# Tuning a nanobody against a Rhizobium DUF982 protein

The target is a DUF982 domain-containing protein from Rhizobium, possibly just one domain of it: MNWHRSDNFAPLILVFHGQQKYRQIRSLRQMAEVLIAAWPSFDGEEYLTAAKICLDAHLGTCSVNEARIALIRAAAEANIPVITVVPAICDEQSSIVEGGASLVKGVHSA

The starting binder is a 121-residue nanobody: QVQLVESGGGLVQPGGSLRLSCAASGIDSNYVINGWYRQAPGKQRELVARSFSGITSVYADSVKGRFTISRDNDKSTVYLQMNSLKPEDTAVYYCNIYYIDPYSGKLKSSWGQGTQVTVSS

This is the structural model for those sequences.
């Protein structure tokens, strides 16, 4: 069974210690690959949750964004730094308003 | 309780083939991650192959192109097809499965007891 293009999500960059490797994860396929190939431990609660949610999202029983969030939590559990790639928001003021707490571009401390 | 039973090991000549099976009892076909590991005498257990739900797989460099992990959803069985076997492949092979526990809904894992593969001329 092949992965679908609808399985994409906003990119994450995972920074693996000891190998000085960056891995960009932007799809359920890439999430699954990193969970089975690169994880330091396969018994963490957040790791196991991320694996299950990745499959659930592939099967359409939850959203792709839920899987992305689960991966971030699993990375935090494993002490793998995550860099969020912020989409460019160039023309809408709802996206870039100084003082707000929700948009990454407008919030440096959150 | 989930029990895993490996089979298909044995003695084979270099260049030969074997197919290992890992049959699970006590679960329906709810595998999320399944893998094969091996341990040679005096060595640490090492990953051979691991698969995410049969959809994507990774392999140790030493077995790429020769071994193939697969599964049969109808029978809750995981396989390792081993071709072009070498004396260096001699080891006890273990299966490991991560499955969705039907009572808790959480992912749990189980290990098989191991099956011996011996490759000698």
């Amino acid at each position: 069974m092949n992965w679908h293009r609808s399985d994409n999500f906003a990119p994450l960059i995972l920074v693996f210690h000891g190998q000085q490797k960056y891995r960009q994860i932007r799809s359920l396929r890439q999430m699954a690959e990193v969970l089975i190939a690169a994880w330091p431990s396969f018994d963490g609660e957040e790791y196991l949750t991320a694996a299950k949610i990745c499959l659930d999202a592939h099967l359409g029983t939850c959203s792709v964004n839920e899987a992305r969030i689960a991966l971030i939590r699993a990375a935090a559990e494993a002490n793998i730094p995550v860099i969020t790639v912020v989409p460019a928001i160039c023309d809408e003021q709802s996206s870039i308003v100084e003082g707000g707490a929700s948009l990454v571009k407008g919030v440096h401390s959150a | 309780q989930v029990q895993l039973v490996e089979s298909g090991g044995g003695l084979v000549q270099p260049g030969g083939s074997l197919r290992l099976s890992c049959a699970a009892s006590g679960i329906d076909s709810n595998y999320v991650i399944n893998g094969w590991y091996r341990q040679a005498p005096g060595k640490q257990r090492e990953l051979v192959a691991r698969s995410f739900s049969g959809i994507t797989s990774v392999y140790a460099d030493s077995v790429k192109g020769r071994f193939t992990i697969s599964r049969d959803n109808d029978k809750s069985t995981v396989y390792l097809q081993m071709n072009s076997l070498k004396p260096e492949d001699t080891a006890v092979y273990y299966c490991n499965i991560y499955y969705i526990d039907p009572y808790s809904g959480k992912l749990k894992s189980s290990w098989g007891q191991g099956t011996q593969v011996t490759v000698s001329s």

The site is mostly helical, spanning the target's Ala32 to Ala37 and Glu45 to His58. The target's N-terminus (Met1 to Trp3) and a loop from Phe42 to Gly44 complete it. All three of the nanobody's binding loops, or CDRs, reach this surface. Numbering runs sequentially along each chain rather than following an antibody scheme.

Every structure and binding change here is computed, and none is measured. Each variant is built on, and compared with, the best design so far, called the parent.

## 1. Tyr98→Leu

Tyr98→Leu, in CDR3, is predicted to diminish binding. The tyrosine lies against the target's Phe42 and Leu48 and hydrogen-bonds to the Phe42 backbone. Leucine keeps only Leu48, probably because it is shorter and has no hydroxyl. The parent stays.

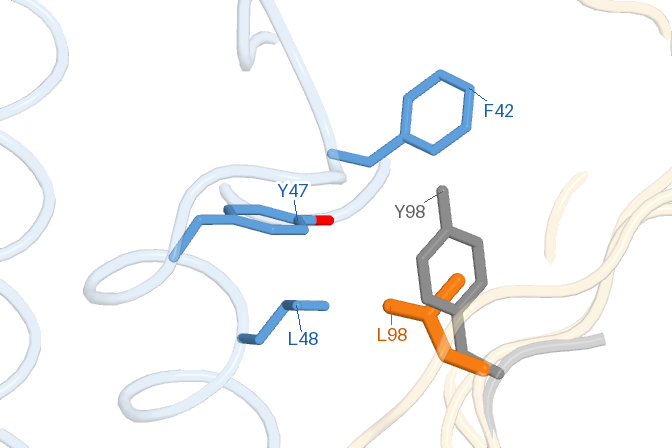
Tyr98→Leu beside target Phe42, Tyr47 and Leu48, with the old side chain in gray, the new one in orange and target residues in blue. The close-ups each come from a single predicted structure, whose polar contacts are dashed; a bond that most other predictions lack is treated as absent in the text.

## 2. Arg50→Lys and Ser57→Arg

Set against the parent, this CDR2 pair has inferior predicted binding. Arg50 hydrogen-bonds to the backbone of target Ile36 and rests against Ile36 and Phe42. Lysine keeps the charge but loses the hydrogen bond and Phe42. Ser57 only grazes Ile36, and arginine there finds no lasting partner. Losing Arg50's broad guanidinium group is the likelier cause, though neither mutation is tested alone. Both are dropped.

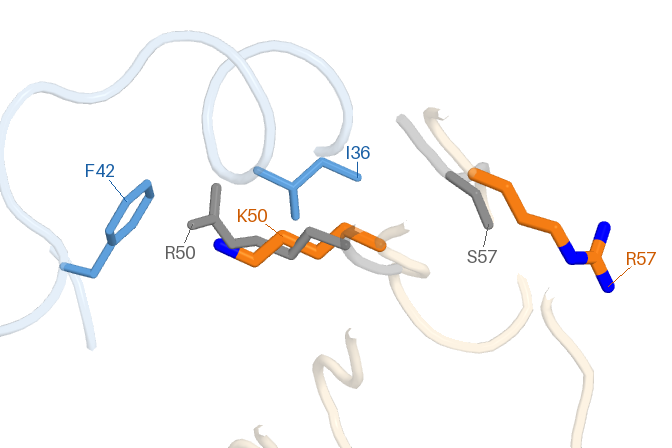
Arg50→Lys and Ser57→Arg with target Ile36 and Phe42.

## 3. Val32→Ile

With Val32→Ile in CDR1, binding is expected to decrease. Valine sits against Ala51 and Leu55 on the target helix. Isoleucine trades Leu55 for Lys52, and the binder's Phe52 loses target Trp3. The extra carbon seems to disturb a close fit, so valine stays.

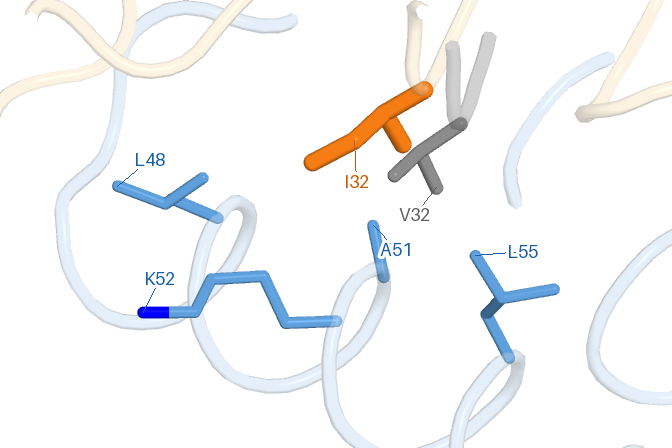
Val32→Ile with target Leu48, Ala51, Lys52 and Leu55.

## 4. Leu107→Met

Leu107→Met leaves the modelled interaction essentially undisturbed. Both of these CDR3 side chains touch target Leu48, and the flexible methionine also reaches Ala51. That extra hydrophobic contact brings no clear benefit, and the parent is retained.

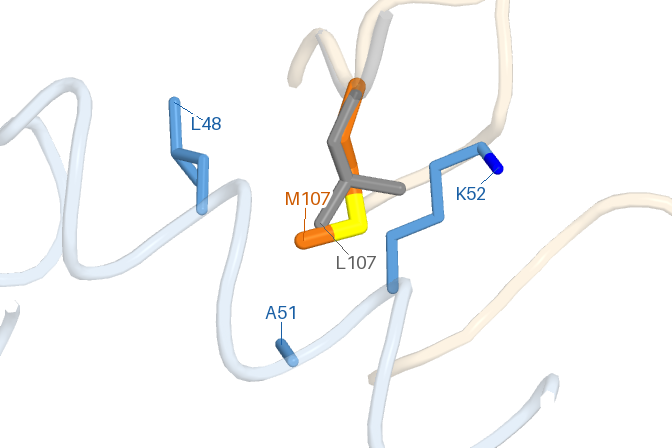
Leu107→Met with target Leu48, Ala51 and Lys52.

## 5. Phe52→Leu and Ser57→Thr

With Phe52→Leu and Ser57→Thr, the predicted complex seems more loosely bound. The binder's Phe52, in CDR2, sits among the target's Trp3, Ala32, Ile36, Ala51, Cys54 and Leu55. Leucine no longer reaches Trp3 or Leu55, while Thr57 makes no stable contact. An underfilled hydrophobic pocket is a plausible explanation, but the pair cannot prove it. Neither is kept.

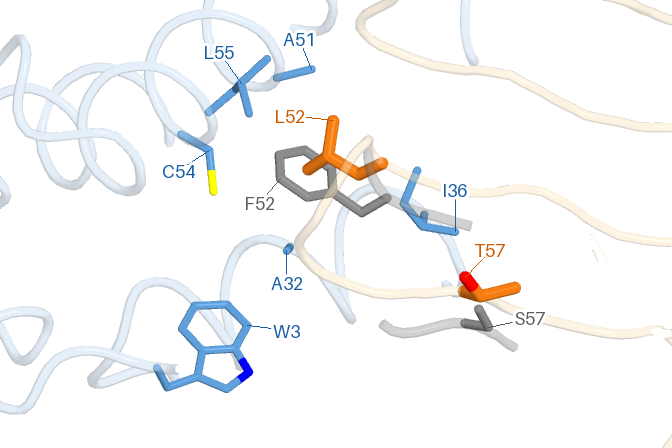
Phe52→Leu and Ser57→Thr with target Trp3, Ala32, Ile36, Ala51, Cys54 and Leu55.

## 6. Ile55→Leu

Here the CDR2 mutation Ile55→Leu is examined, and it enhances predicted binding. Isoleucine touches the target's Met1, Trp3 and His58. Leucine keeps these and adds Asn2. The two side chains are the same size, but leucine branches farther from the backbone, which may suit the shape of the target's N-terminus. This variant becomes the parent.

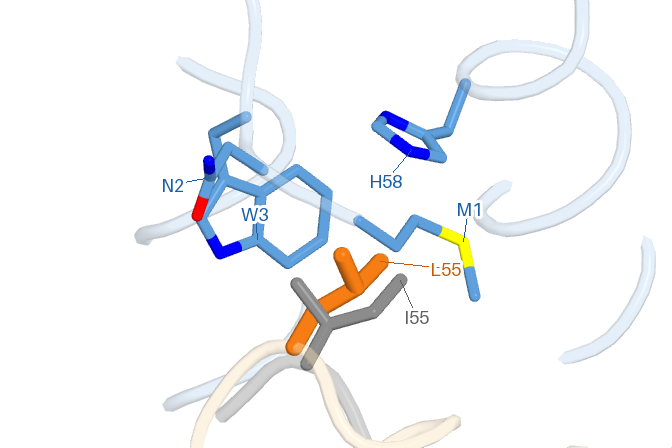
Ile55→Leu with target Met1, Asn2, Trp3 and His58.

## 7. Phe52→Tyr and Leu107→Phe

This double variant is computed to be far inferior to the parent. Tyr52 gains a hydrogen bond to the backbone of target Ala51 but loses Trp3 and Cys54. Phe107 touches target Leu48, just as leucine does. Elsewhere, the binder's Tyr98 loses its hydrogen bond and Val32 leaves target Leu55. Fitting a hydroxyl into the hydrophobic pocket may displace the ring, though Phe107 could share the blame. Both are discarded.

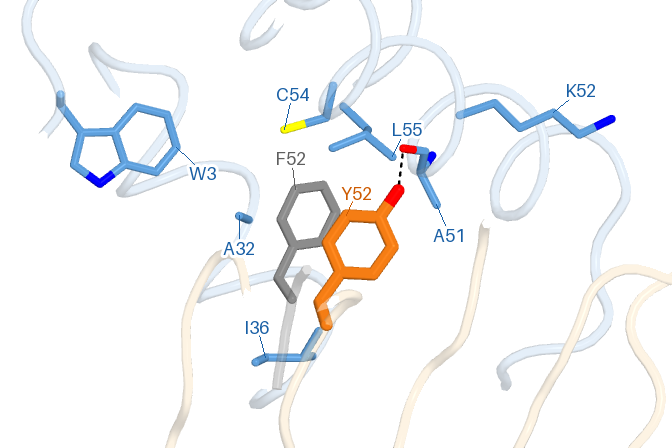
Phe52→Tyr with target Trp3, Ala32, Ile36, Ala51, Lys52, Cys54 and Leu55.

## 8. Val32→Ile and Phe52→Leu

Once Val32→Ile and Phe52→Leu are combined, binding is expected to fall sharply. Ile32 again swaps target Leu55 for Lys52, and Leu52 gives up target Trp3, Cys54 and Leu55. Both positions thus let go of the same target leucine, which may compound the damage. The parent stands.

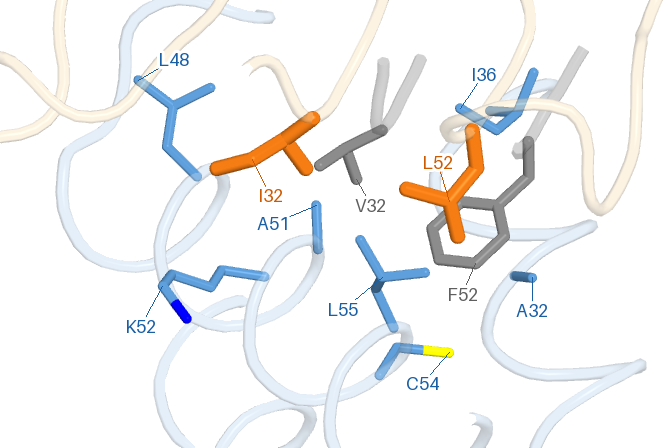
Val32→Ile and Phe52→Leu with target Ala32, Ile36, Leu48, Ala51, Lys52, Cys54 and Leu55.

## 9. Val32→Ile

Val32→Ile, now alone on the parent carrying Leu55, undermines the predicted interaction. This time isoleucine keeps target Leu55 but exchanges Ala51 for Lys52. Together with variant 3, this suggests that the larger side chain struggles to sit against Ala51 and Leu55 at once, as valine does. Valine remains.

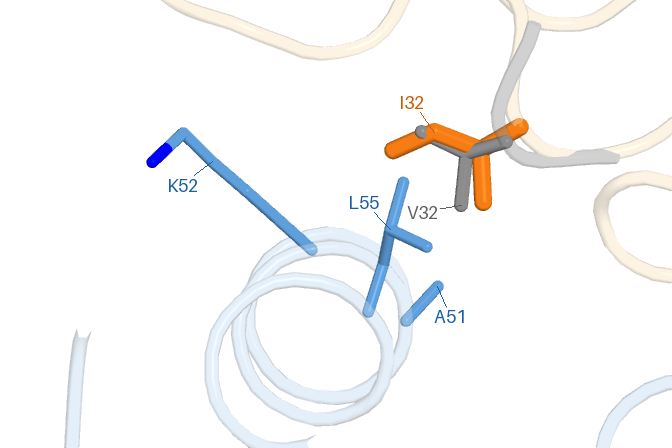
Val32→Ile with target Ala51, Lys52 and Leu55.

## 10. Phe52→Leu and Leu55→Ile

With Phe52→Leu and the reversion Leu55→Ile, the modelled complex seems much more loosely bound. Leu52 holds only the target's Ala32 and Ala51. Ile55 keeps target His58 but moves from Met1, Asn2 and Trp3 to Ala32 and Cys54. Neither position now touches the target's N-terminus, which may explain the size of the drop. The pair is rejected.

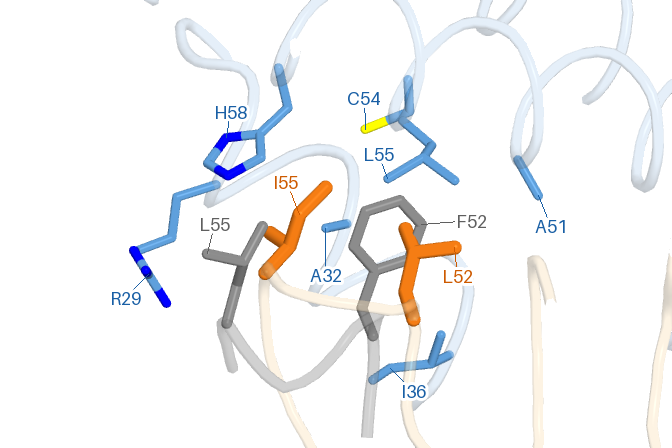
Phe52→Leu and Leu55→Ile with target Arg29, Ala32, Ile36, Ala51, Cys54, Leu55 and His58.

## 11. Phe52→Ile and Gly105→Lys

Phe52→Ile with Gly105→Lys greatly diminishes predicted binding. Ile52 retains only target Ala32 and Ile36, leaving the rest of the pocket untouched. In CDR3, Gly105 brushes target Lys52, while its replacement makes no lasting contact and could bring like charges close. Either mutation might contribute, and neither carries forward.

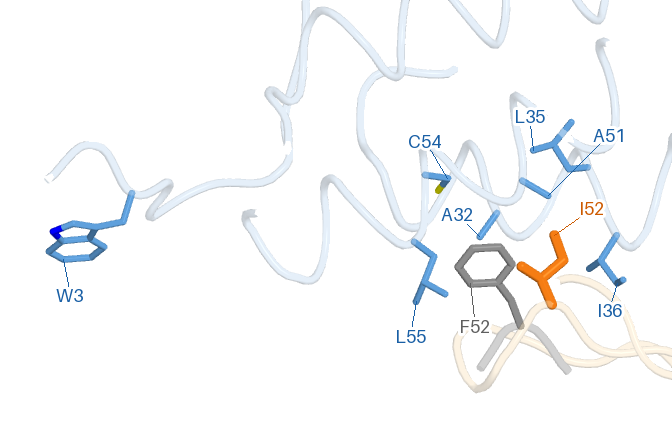
Phe52→Ile with target Trp3, Ala32, Leu35, Ile36, Ala51, Cys54 and Leu55.

## 12. Asn30→Asp and Leu107→Ser

Against the parent, Asn30→Asp with Leu107→Ser shows superior predicted binding. In CDR1, Asn30 has no regular partner, whereas aspartate forms a salt bridge with target Lys52. Ser107 leaves target Leu48 and settles against Asp43 and Glu45, hydrogen-bonding to the Asp43 backbone and, through its own backbone, to Glu45. A small polar residue plausibly suits this acidic stretch.

The binder's Tyr98 loses its hydrogen bond and Ile100 leaves target Lys52, but Val32 picks up that lysine. The gain belongs to the pair, and this variant becomes the parent.

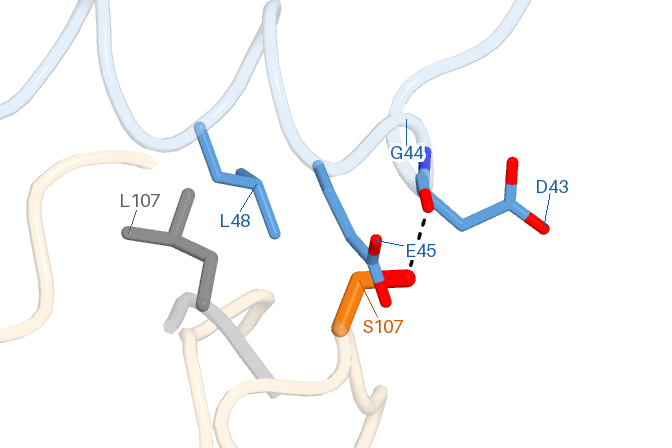
Leu107→Ser with target Asp43, Gly44, Glu45 and Leu48, the old binder laid onto the new pose.

## 13. Ser29→Gly and Phe52→Leu

With Ser29→Gly and Phe52→Leu, binding is expected to decrease. Neither serine nor glycine at this CDR1 position engages the target. Leu52 keeps target Ala32 and Ala51 and finds Leu35, but loses Trp3, Ile36, Cys54 and Leu55. The contacts point toward the missing ring, although glycine could also loosen its loop. The parent is unchanged.

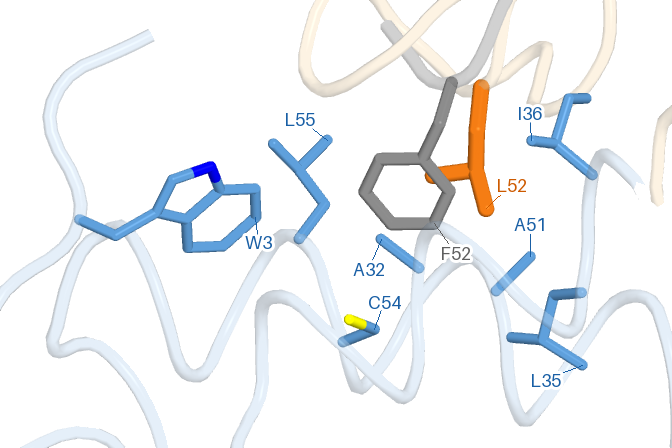
Phe52→Leu with target Trp3, Ala32, Leu35, Ile36, Ala51, Cys54 and Leu55.

## 14. Phe52→Leu and Tyr98→Leu

Together, Phe52→Leu and Tyr98→Leu severely undermine the modelled interaction. Leu52 touches only target Ala32 and Ala51. Leu98 keeps the tyrosine's contacts with target Phe42 and Leu48 but loses Asp43. Nearby, the binder's Ile100 leaves target Glu45, and Ser107 loses its hydrogen bond to that residue. Shrinking both aromatics appears to weaken separate parts of the interface, and both mutations are dropped.

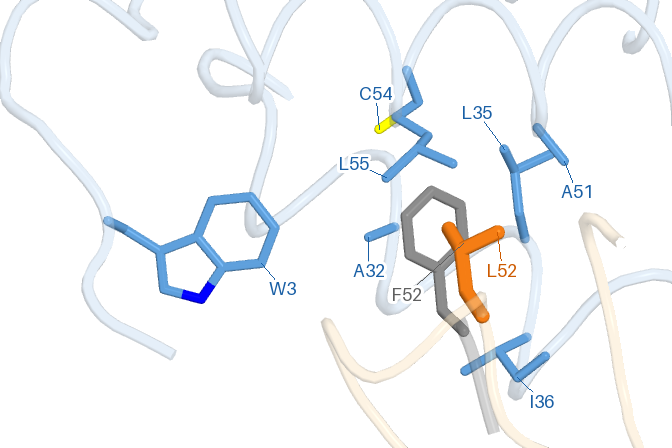
Phe52→Leu with target Trp3, Ala32, Leu35, Ile36, Ala51, Cys54 and Leu55.

## 15. Ser107→Leu

With the reversion Ser107→Leu, the predicted complex seems more loosely bound. Leucine returns to target Leu48 and gives up the hydrogen bonds to Asp43 and Glu45. Because the binder's Asp30 is still present, this isolates a benefit from serine, probably through those polar contacts. It does not show how much Asp30 adds. Ser107 stays.

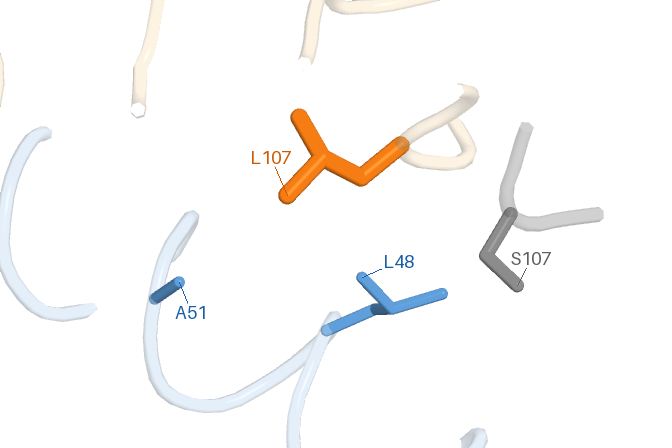
Ser107→Leu with target Leu48 and Ala51, the old binder laid onto the new pose.

## 16. Ser53→Trp and Tyr99→Pro

Here Ser53→Trp and Tyr99→Pro are examined, and predicted binding is greatly diminished. In CDR2, Ser53 lies against target Leu55, and tryptophan extends to Leu59 as well. Position 99, in CDR3, only skims target Leu48 before and after. The whole binder shifts, pulling Val32 off target Ala51 and Lys52. Tryptophan's bulk or proline's backbone constraint could be responsible. Neither is adopted.

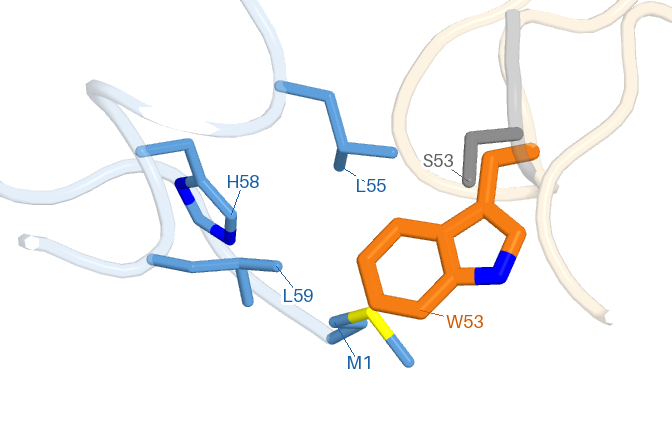
Ser53→Trp with target Met1, Leu55, His58 and Leu59.

## 17. Phe52→Leu

On its own, Phe52→Leu gives inferior predicted binding. As in variant 13, leucine gains target Leu35 but loses Trp3, Ile36, Cys54 and Leu55. The binder's Arg50 also loses its hydrogen bond, and Ser53 slips off target Leu55. With no second mutation involved, this is the clearest sign that the ring fills the pocket and supports its CDR2 neighbours. Phe52 is kept.

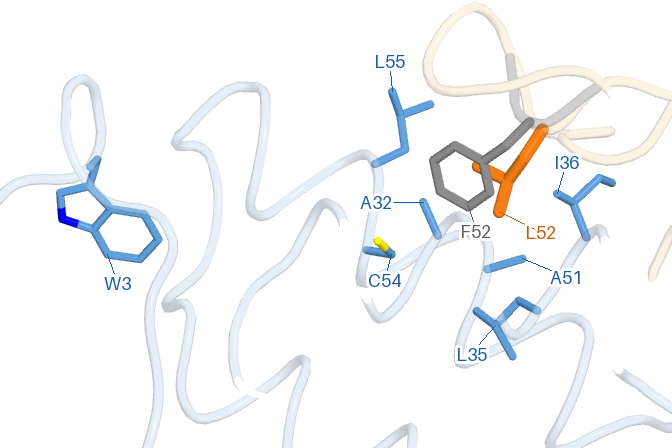
Phe52→Leu with target Trp3, Ala32, Leu35, Ile36, Ala51, Cys54 and Leu55.

## 18. Ser53→Thr

Once Ser53→Thr is introduced, binding is expected to drop steeply. Threonine only grazes the target Leu55 that serine rests against. Next door, the binder's Phe52 loses target Trp3 and Leu55, and Arg50's hydrogen bond breaks. Threonine adds just a methyl group, so this spot seems to have very little room, which would fit the tryptophan result too. Serine remains.

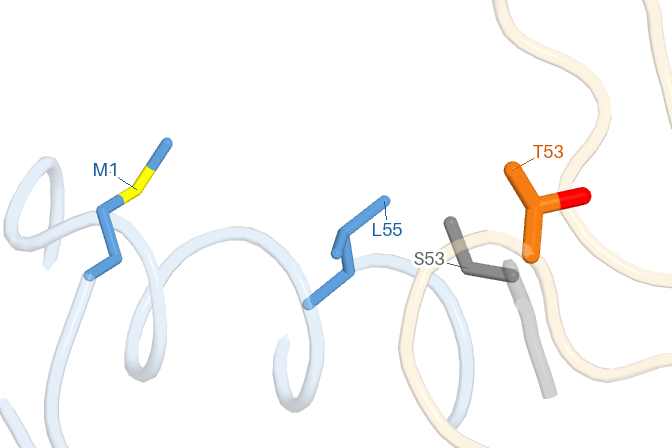
Ser53→Thr with target Met1 and Leu55.

## 19. Val32→Ile and Tyr99→Trp

Val32→Ile with Tyr99→Trp badly undermines the predicted interaction. Ile32 keeps target Ala51 and Lys52 but loses Leu55, and the binder's Phe52 loses target Trp3 and Leu55. Trp99, like tyrosine, merely brushes target Leu48. The pattern resembles variant 3, but the contacts do not fully explain the larger drop. The parent holds.

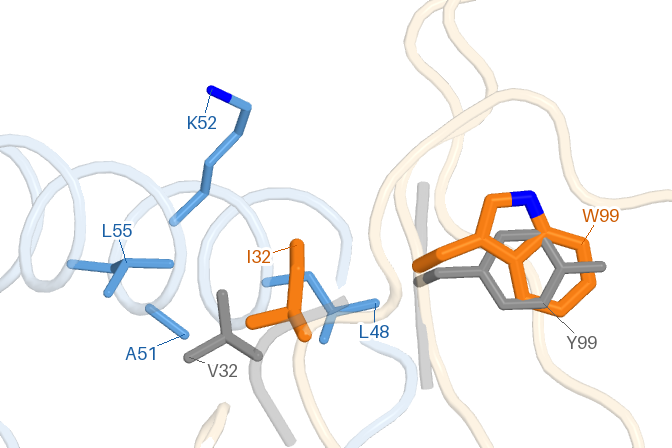
Val32→Ile and Tyr99→Trp with target Leu48, Ala51, Lys52 and Leu55.

## The resulting design

The best design overall is variant 12, which carries Asn30→Asp, Ile55→Leu and Leu107→Ser. It is predicted to bind better than the starting nanobody, and its interface is modelled with confidence.

Its sequence is: QVQLVESGGGLVQPGGSLRLSCAASGIDSDYVINGWYRQAPGKQRELVARSFSGLTSVYADSVKGRFTISRDNDKSTVYLQMNSLKPEDTAVYYCNIYYIDPYSGKSKSSWGQGTQVTVSS

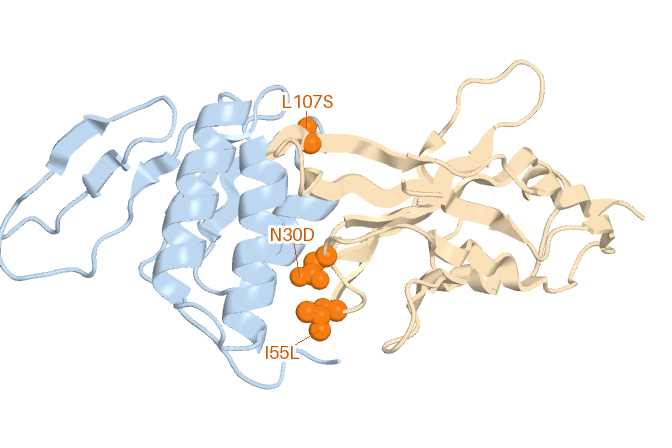
The whole final complex, with the target in pale blue, the binder in pale orange and side chains that differ from the start as orange spheres.

## What this target wants

The predictions favor a closely fitted hydrophobic centre. Phenylalanine at binder position 52 fills the pocket formed by target Trp3, Ala32, Ile36, Ala51, Cys54 and Leu55, and every variant replacing it fares worse. Around it, the binder does best with small residues, Val32 and Ser53, against target Leu55, and with leucine at position 55 against the target's N-terminus.

Toward the target's Phe42 loop, the predictions favor tyrosine at binder position 98 and, less certainly, arginine at 50. At the edges they favor polar partners: Ser107 hydrogen-bonding to target Asp43 and Glu45, and possibly Asp30 pairing with target Lys52, although that mutation is never tested alone.

The changes to avoid are shrinking the aromatics at binder positions 52 and 98 and adding bulk at 32 or 53. A new contact is no guarantee of progress, and in these models even one extra carbon beside the central pocket can weaken binding.